Designing a minibinder against a Pedobacter DUF6876 protein

How can a small helical protein cover exposed aromatic and aliphatic side chains while accommodating the charges scattered among them? That was the problem posed by this site on a DUF6876 domain-containing protein from an unclassified Pedobacter, where tyrosines, prolines and a tryptophan shared the surface with aspartates and an arginine.

The target sequence: MQTYSNLNDHLHQFCGTVNYYKHPLGYHYTDGVQHVASRYGTYWLLADIGAYIRQNPKLKQNYSFISWTLKRCNGKGGVPGDSFTLTAEDGNYNKLFETIIPYSDFPADQLSLCFEAGVLLLPSEH

The starting binder, 63 residues long: DDPDAEIIKSLVKQLKNAKKKGKSKSVLDHILDNLIAVIKNLSESIRKEFSSVLKKAEELAKQ

A model of the two together, with the target as the first chain:
């Protein structure tokens, strides 16, 4: 089931945040990120990002800004798959980390989030 | 709703869906590890609230 190619194109109403929500894995996230997680079922992504940062403290220590992009992989016969790449980049488009998410029911082909100063936010909220 | 409850419910749903789709033990274990990490970092009183959920998730992942 596919509704959107890039979910960020439908999130521009989130241009700042009123609330900061504490994630159990030691960071905060914005109203826009909370909306995406609740509406489109991406709390697993928030957990994965948190786990990667905790396991790789150099990401937080060495980089003041990290862009996280989730992108759907192609399935067999051109049908969209249920696996994704998750890529971390710095603010200069250098790839810091990339991994395969072997399964998610996320309904779009792409989502980008920013991590800055311990806060996970939408690009439109930056 | 309680944000911690939403996080846990979402992770449990992902675990159930992955198992239903026949995903590997390593995929199930990854989701379970994230669920454990989230629950482990809650306050003690909140963490006790989800102890039953964690036990059920552990059983689900062991199959």
């Amino acid at each position: 089931m596919q509704t959107y190619s890039n979910l960020n194109d439908h999130l521009h109403q989130f241009c700042g945040t009123v609330n900061y929500y504490k994630h159990p894995l030691g960071y905060h996230y914005t109203d826009g990120v909370q909306h995406v997680a609740s509406r489109y079922g991406t709390y697993w992504l928030l957990a994965d990002i948190g786990a990667y940062i905790r396991q790789n403290p150099k990401l937080k220590q060495n980089y003041s800004f990290i862009s996280w992009t989730l992108k759907r992989c192609n399935g067999k016969g051109g049908v969209p798959g249920d696996s994704f790449t998750l890529t971390a980049e710095d603010g200069n488009y250098n790839k810091l980390f990339e991994t395969i998410i072997p399964y998610s029911d996320f309904p779009a082909d792409q989502l980008s989030l920013c991590f800055e100063a311990g806060v996970l936010l939408l690009p439109s909220e930056h | 709703d309680d944000p911690d409850a939403e996080i846990i419910k979402s992770l449990v749903k992902q675990l159930k869906n992955a198992k239903k789709k026949g995903k590997s033990k390593s995929v199930l274990d990854h989701i379970l590890d994230n669920l454990i990490a989230v629950i482990k970092n809650l306050s003690e009183s909140i963490r006790k609230e989800f102890s039953s959920v964690l036990k059920k998730a552990e059983e689900l992942a062991k199959q």

Every structure and outcome here came from computation, and none was measured at the bench. Each mutant was made from the best design so far, called the reference, and compared with it. Mutations were carried forward only when a mutant became the new reference.

1. V27→I left the ranking about where it was. On the binder's second helix, V27 rested against target P102, and isoleucine reached target Y103 as well. The extra methylene widened the contact without any evident benefit.

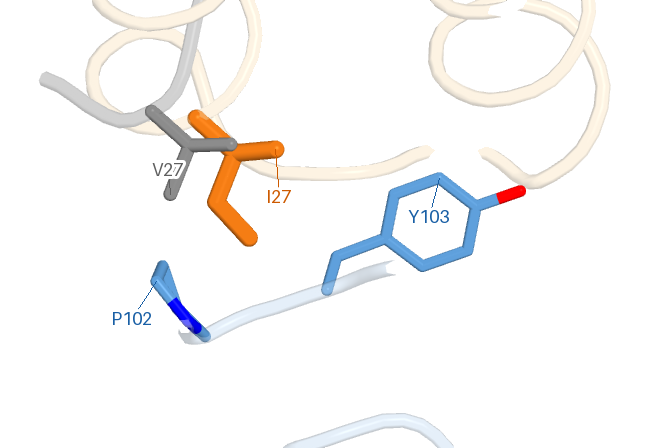
V27→I is shown beside target P102 and Y103, with the old side chain in gray, the new one in orange and target residues in blue. Dashes in these pictures mark polar contacts in a single prediction; a bond that most other predictions lack is treated as absent in the text.

2. Q14→H brought a predicted gain and became the reference. Glutamine, on the first helix, had leaned on target W44; histidine kept that contact and added target Y103 and S104. Its flat, polar ring probably suited a space bordered by aromatic side chains better than the flexible glutamine did.

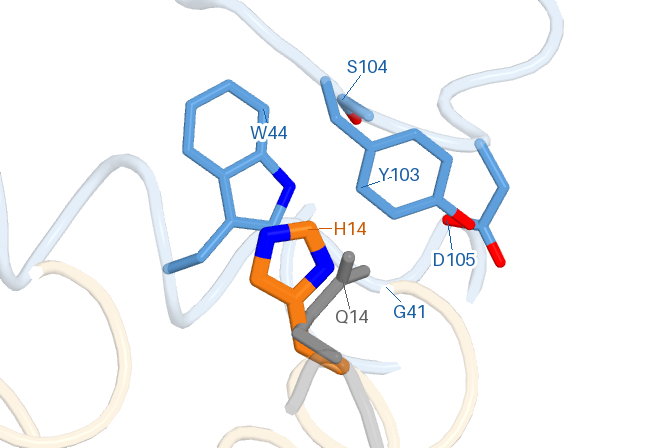
Q14→H is shown with target W44, Y103, S104 and D105.

3. V38→I made no appreciable difference to the ranking. Valine on the second helix lay against target P24 and L25, and isoleucine extended to target H23. Either branched hydrophobic residue seemed adequate for this patch.

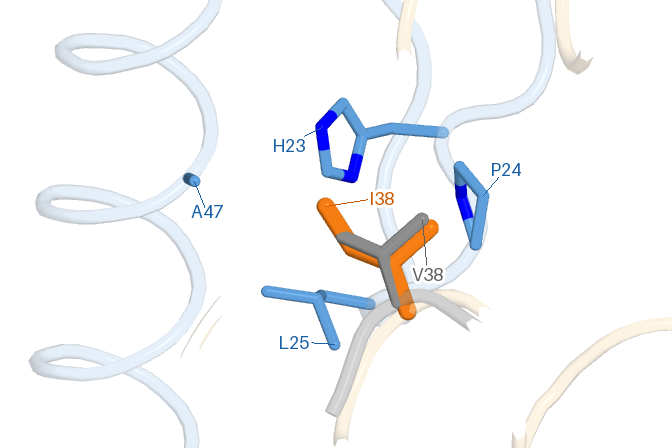
V38→I appears alongside target H23, P24, L25 and A47.

4. E6→D ranked level with the reference. From the first helix, glutamate had hydrogen-bonded to target Q34, S38 and Y43, whereas the shorter aspartate only grazed Y43. Those bonds apparently contributed little, perhaps because water could satisfy the same groups.

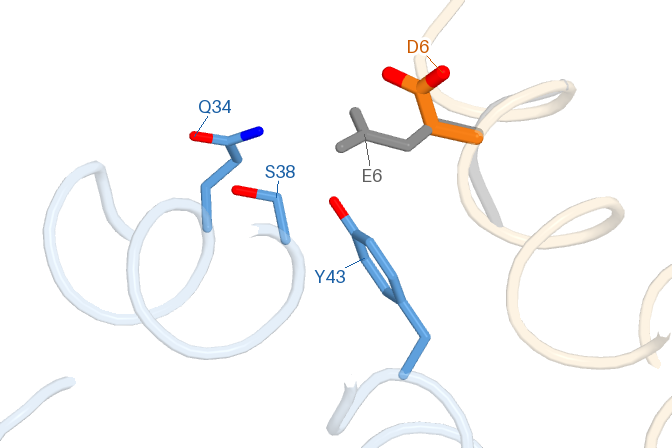
E6→D is drawn with target Q34, S38 and Y43.

5. For S10→G the predicted effect was positive, and this mutant became the reference. Serine on the first helix had pressed against target Y43, which glycine scarcely reached, while binder P3 gained a contact with target Y21. Glycine usually costs a helix some stability, but removing the side chain may have let this one settle more favorably against the target.

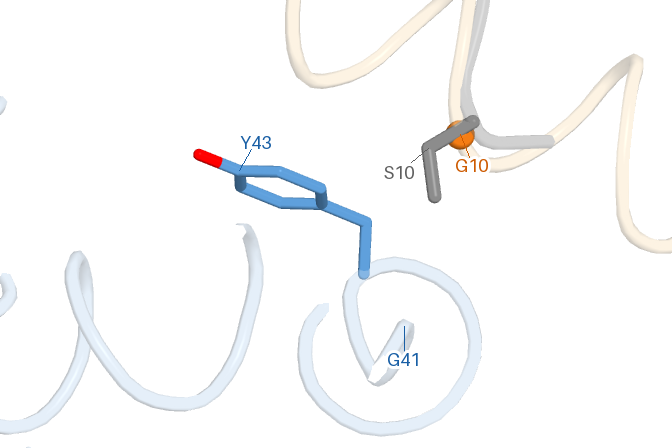
S10→G is shown near target G41 and Y43.

6. D4→W ranked lower. Aspartate, early in the first helix, had brushed target K22 and P24. Tryptophan found no lasting partner, and binder P3 lost its contact with target Y21. The large ring may have disturbed this end of the helix while offering nothing in return.

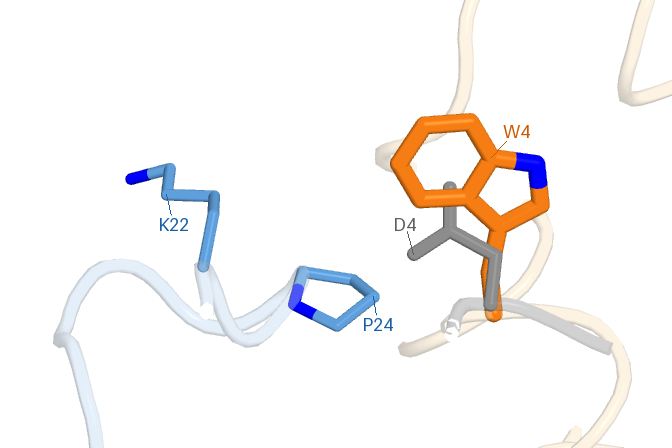
D4→W appears with target K22 and P24.

7. The predicted effect of K23→E was neutral. This binder loop residue gave up its salt bridge to target D82 but stayed against target Y103. Binder K21 took over the bridge, which may have cushioned the charge reversal, and binder E6 gained hydrogen bonds to target Q34 and Y43.

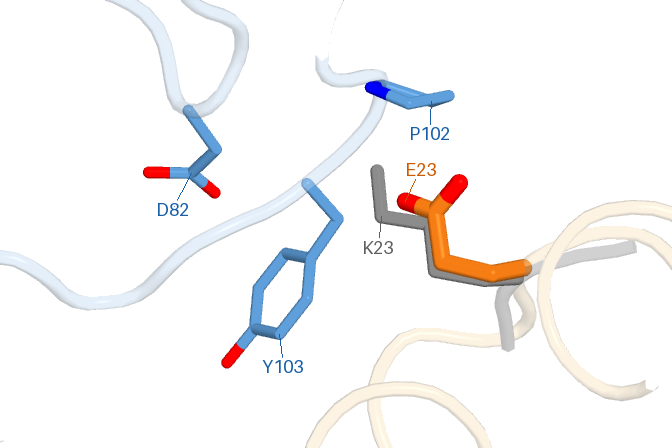
K23→E is drawn beside target D82, P102 and Y103.

8. N41→Y produced a predicted loss. Asparagine, at the end of the second helix, had touched target P24. Tyrosine kept that contact, spread onto target L25 and R54, and hydrogen-bonded to the arginine. These richer contacts did not explain the decline.

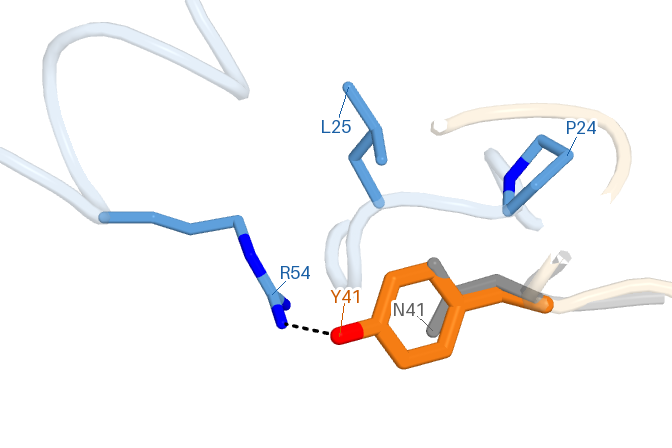
N41→Y is shown with target P24, L25 and R54.

9. V38→Q/N41→Y ranked far worse. Binder Q38 hydrogen-bonded to target H23 and stayed on P24, but lost valine's contact with L25; binder Y41 again reached target L25 and bonded to R54. Farther away, binder H14 parted from target S104, and binder N17 from target Y103. Since the loss exceeded that of N41→Y alone, a polar amide was probably ill suited to the nonpolar patch, at least beside this tyrosine.

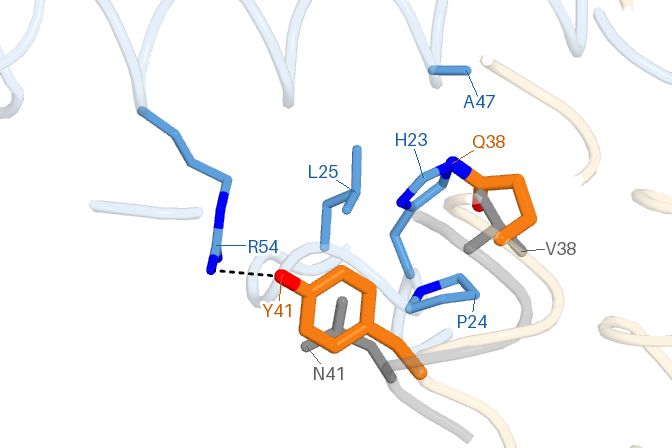
V38→Q/N41→Y appears among target H23, P24, L25, A47 and R54.

10. With L11→I/N41→Y, the predicted effect was negative. Leucine on the first helix had nestled against target W44 and A47, while isoleucine only skimmed them and Y43. Binder Y41 made the same contacts as it had on its own. Because N41→Y had already lowered the ranking by itself, any cost of the looser packing at binder position 11 remained uncertain.

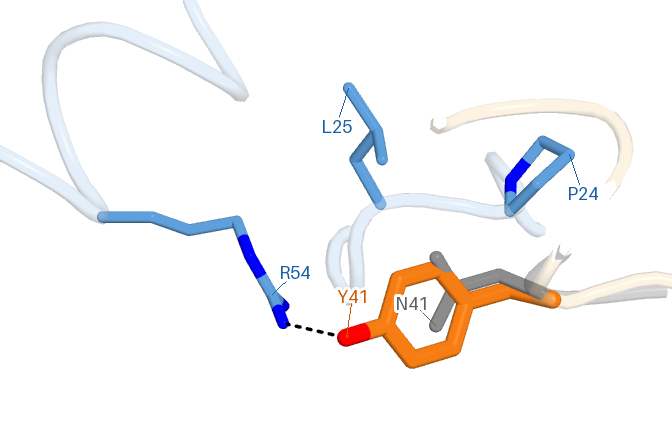
The N41→Y mutation of this pair is drawn with target P24, L25 and R54.

11. P3→F/N41→I gave a large predicted loss. Near the start of the first helix, phenylalanine retained proline's contact with target Y21 and added Q34. Binder I41 touched target L25 as well as P24, and binder E6 gained a hydrogen bond to target Y43. Nothing in these contacts accounted for the loss, and neither mutation was tested alone.

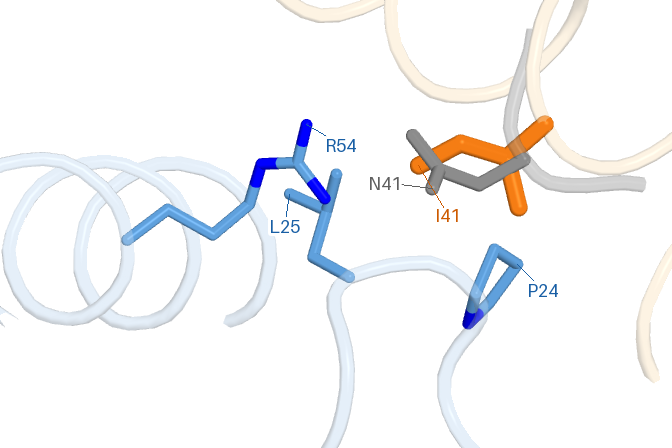
The N41→I mutation is shown beside target P24, L25 and R54.

12. H14→R/V38→I ranked much lower. Arginine stayed on target W44 and hydrogen-bonded to the backbone of Y103, but lacked histidine's packing against Y103 and S104. Binder I38 again added target H23; binder E6 bonded to target Y43, and binder P3 left target Y21. As V38→I had been neutral in an earlier reference, the likelier cause was exchanging a compact ring for a long, charged chain.

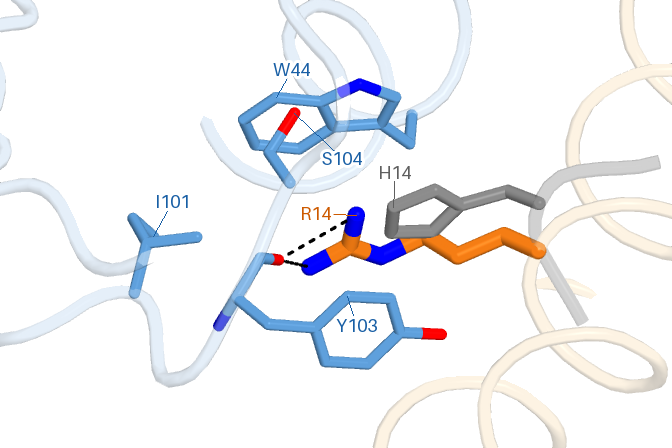
The H14→R mutation appears with target W44, I101, Y103 and S104.

13. After I7→V the ranking was essentially unchanged. Isoleucine on the first helix had spanned target H23, P24, Y29 and Y43, and valine kept only P24 and Y43. That smaller hydrophobic footprint appeared to suffice.

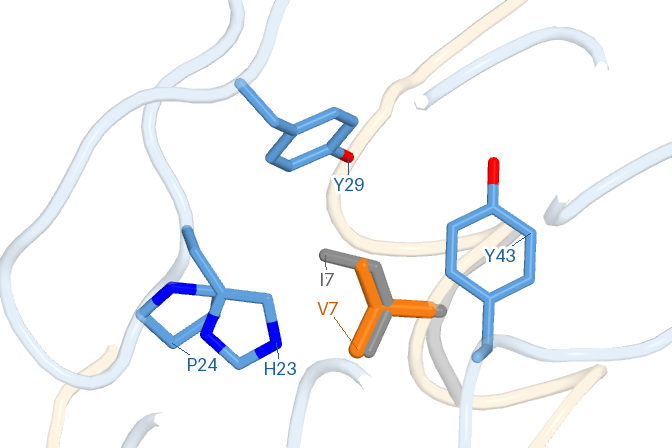
I7→V is drawn among target H23, P24, Y29 and Y43.

14. E6→D/L28→A yielded neither a predicted gain nor a loss. Aspartate lay against target Y43 as glutamate had, consistent with the earlier tolerance at binder position 6. Position 28, on the binder's second helix, made no persistent target contact as either leucine or alanine.

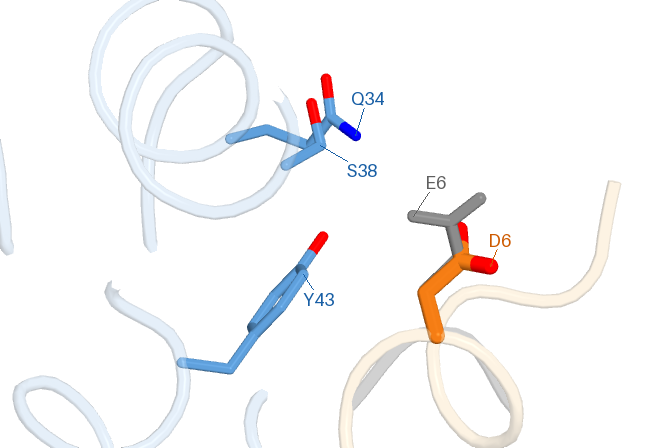
The E6→D mutation of this pair is shown with target Q34, S38 and Y43.

15. D29→Q/L42→V ranked higher, and both mutations passed into the reference. Position 29 on the second helix had no stable target partner before or after. In the following binder loop, valine met target P24 as leucine had, and binder D4 now settled against that proline too. A smaller loop residue may have eased the fit, or removing a charge may have helped indirectly; the two effects could not be separated.

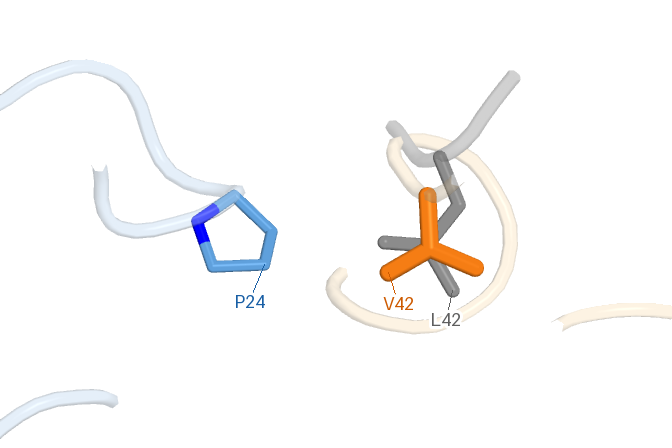
The L42→V mutation appears next to target P24.

16. D4→E/N41→D ranked about the same as the reference. Binder E4 lost the contact that aspartate had made with target P24, while binder D41 stayed on P24 and formed a salt bridge with target R54. Aspartate is close to asparagine in size and complements arginine, but the mutations might either have offset each other or both been unimportant.

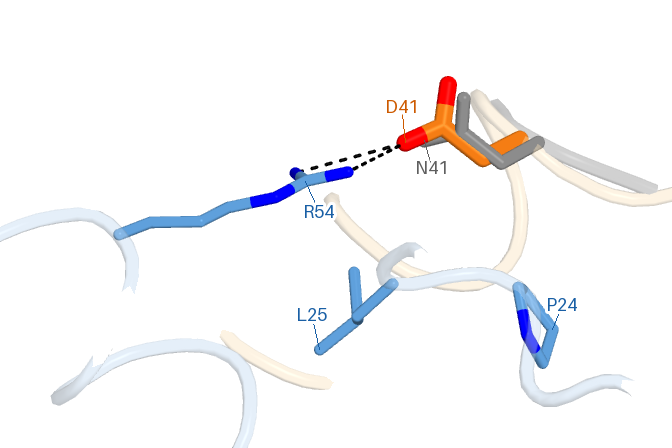
The N41→D mutation is drawn with target P24, L25 and R54.

17. K23→Y had no clear predicted effect. Tyrosine preserved the binder loop's contact with target Y103, and the salt bridge to target D82 once more passed to binder K21. Lysine at position 23 thus seemed dispensable, at least with another lysine nearby.

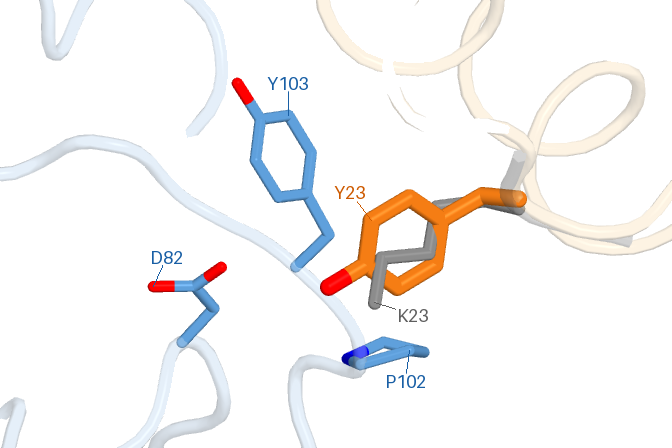
K23→Y is shown alongside target D82, P102 and Y103.

18. K21→P ranked worse. Lysine, late in the first helix, had rested on target Y103, whereas proline held no sustained contact. Binder P3 lost target Y21, and binder I7 lost target H23 and Y29, although binder K13 paired with target D105 and binder H30 met target Y52. Proline lacks the backbone NH used in helical hydrogen bonding, so a distorted helix may have shifted the whole interface.

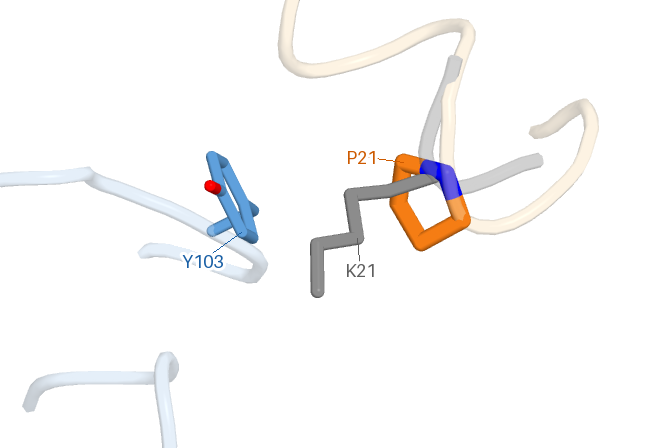
K21→P appears near target Y103, with the old binder laid onto the new pose.

19. D4→Y/N34→Y led to a predicted loss. Binder Y4 touched target P24, as aspartate had. On the second helix, Y34 kept asparagine's contact with target A47 and its hydrogen bond to D48, and also pressed against W44 and D48. Binder E6 bonded to target Y43 and binder N41 reached target L25, but binder P3 slipped off target Y21, and binder I7 off target H23 and Y29. Added bulk may have displaced the first helix, though neither tyrosine could be singled out.

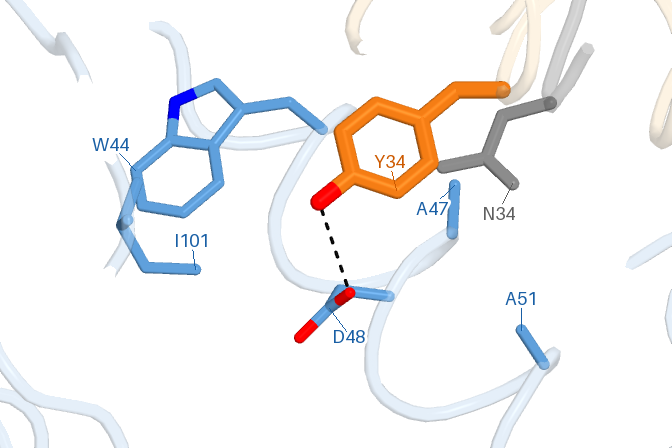
The N34→Y mutation is shown among target W44, A47, D48, A51 and I101.

The best design overall was mutant 15, which carried S10→G/Q14→H/D29→Q/L42→V. It ranked far better than the starting binder, and its interface was predicted with confidence.

Its sequence: DDPDAEIIKGLVKHLKNAKKKGKSKSVLQHILDNLIAVIKNVSESIRKEFSSVLKKAEELAKQ

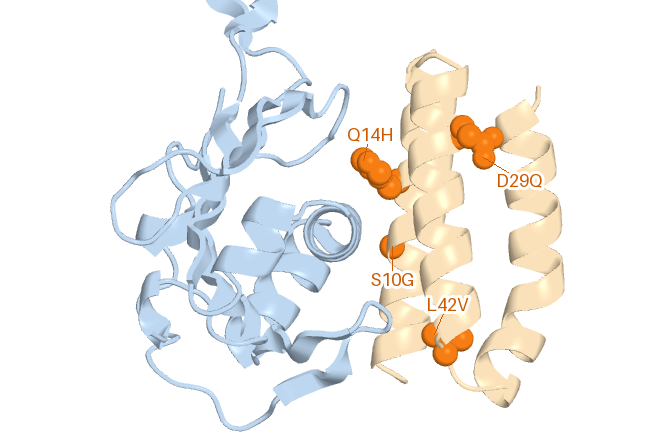
The whole final complex is shown with the target in pale blue, the binder in pale orange and the side chains that differ from the start as orange spheres.

What, then, did this target want? The predictions favored a pair of helices presenting mostly compact side chains. On the binder's first helix, that meant isoleucine or valine at position 7 against target P24 and Y43, glycine at 10, and histidine at 14 against target W44, Y103 and S104. Binder L11 covered target W44 and A47, while binder N17, A18, K21 and K23 gathered around target Y103, with either lysine able to pair with target D82.

On the second helix, the predictions accepted valine or isoleucine at position 27 against target P102, and at 38 against target P24 and L25. Binder H30 and N34 supplied hydrogen bonds to target D48, though neither was varied alone. Small polar residues fared best at binder position 41, and V42 was favored in company with Q29.

The predictions argued against tryptophan at binder position 4, proline at 21 and tyrosine at 41. From paired mutations, and so less certainly, they also disfavored arginine at 14, glutamine at 38, and the combinations P3→F/N41→I and D4→Y/N34→Y. Enlarging a side chain to touch more of this target seldom improved the ranking; the predictions favored modest hydrophobic groups on the nonpolar patches and polar partners beside the charges.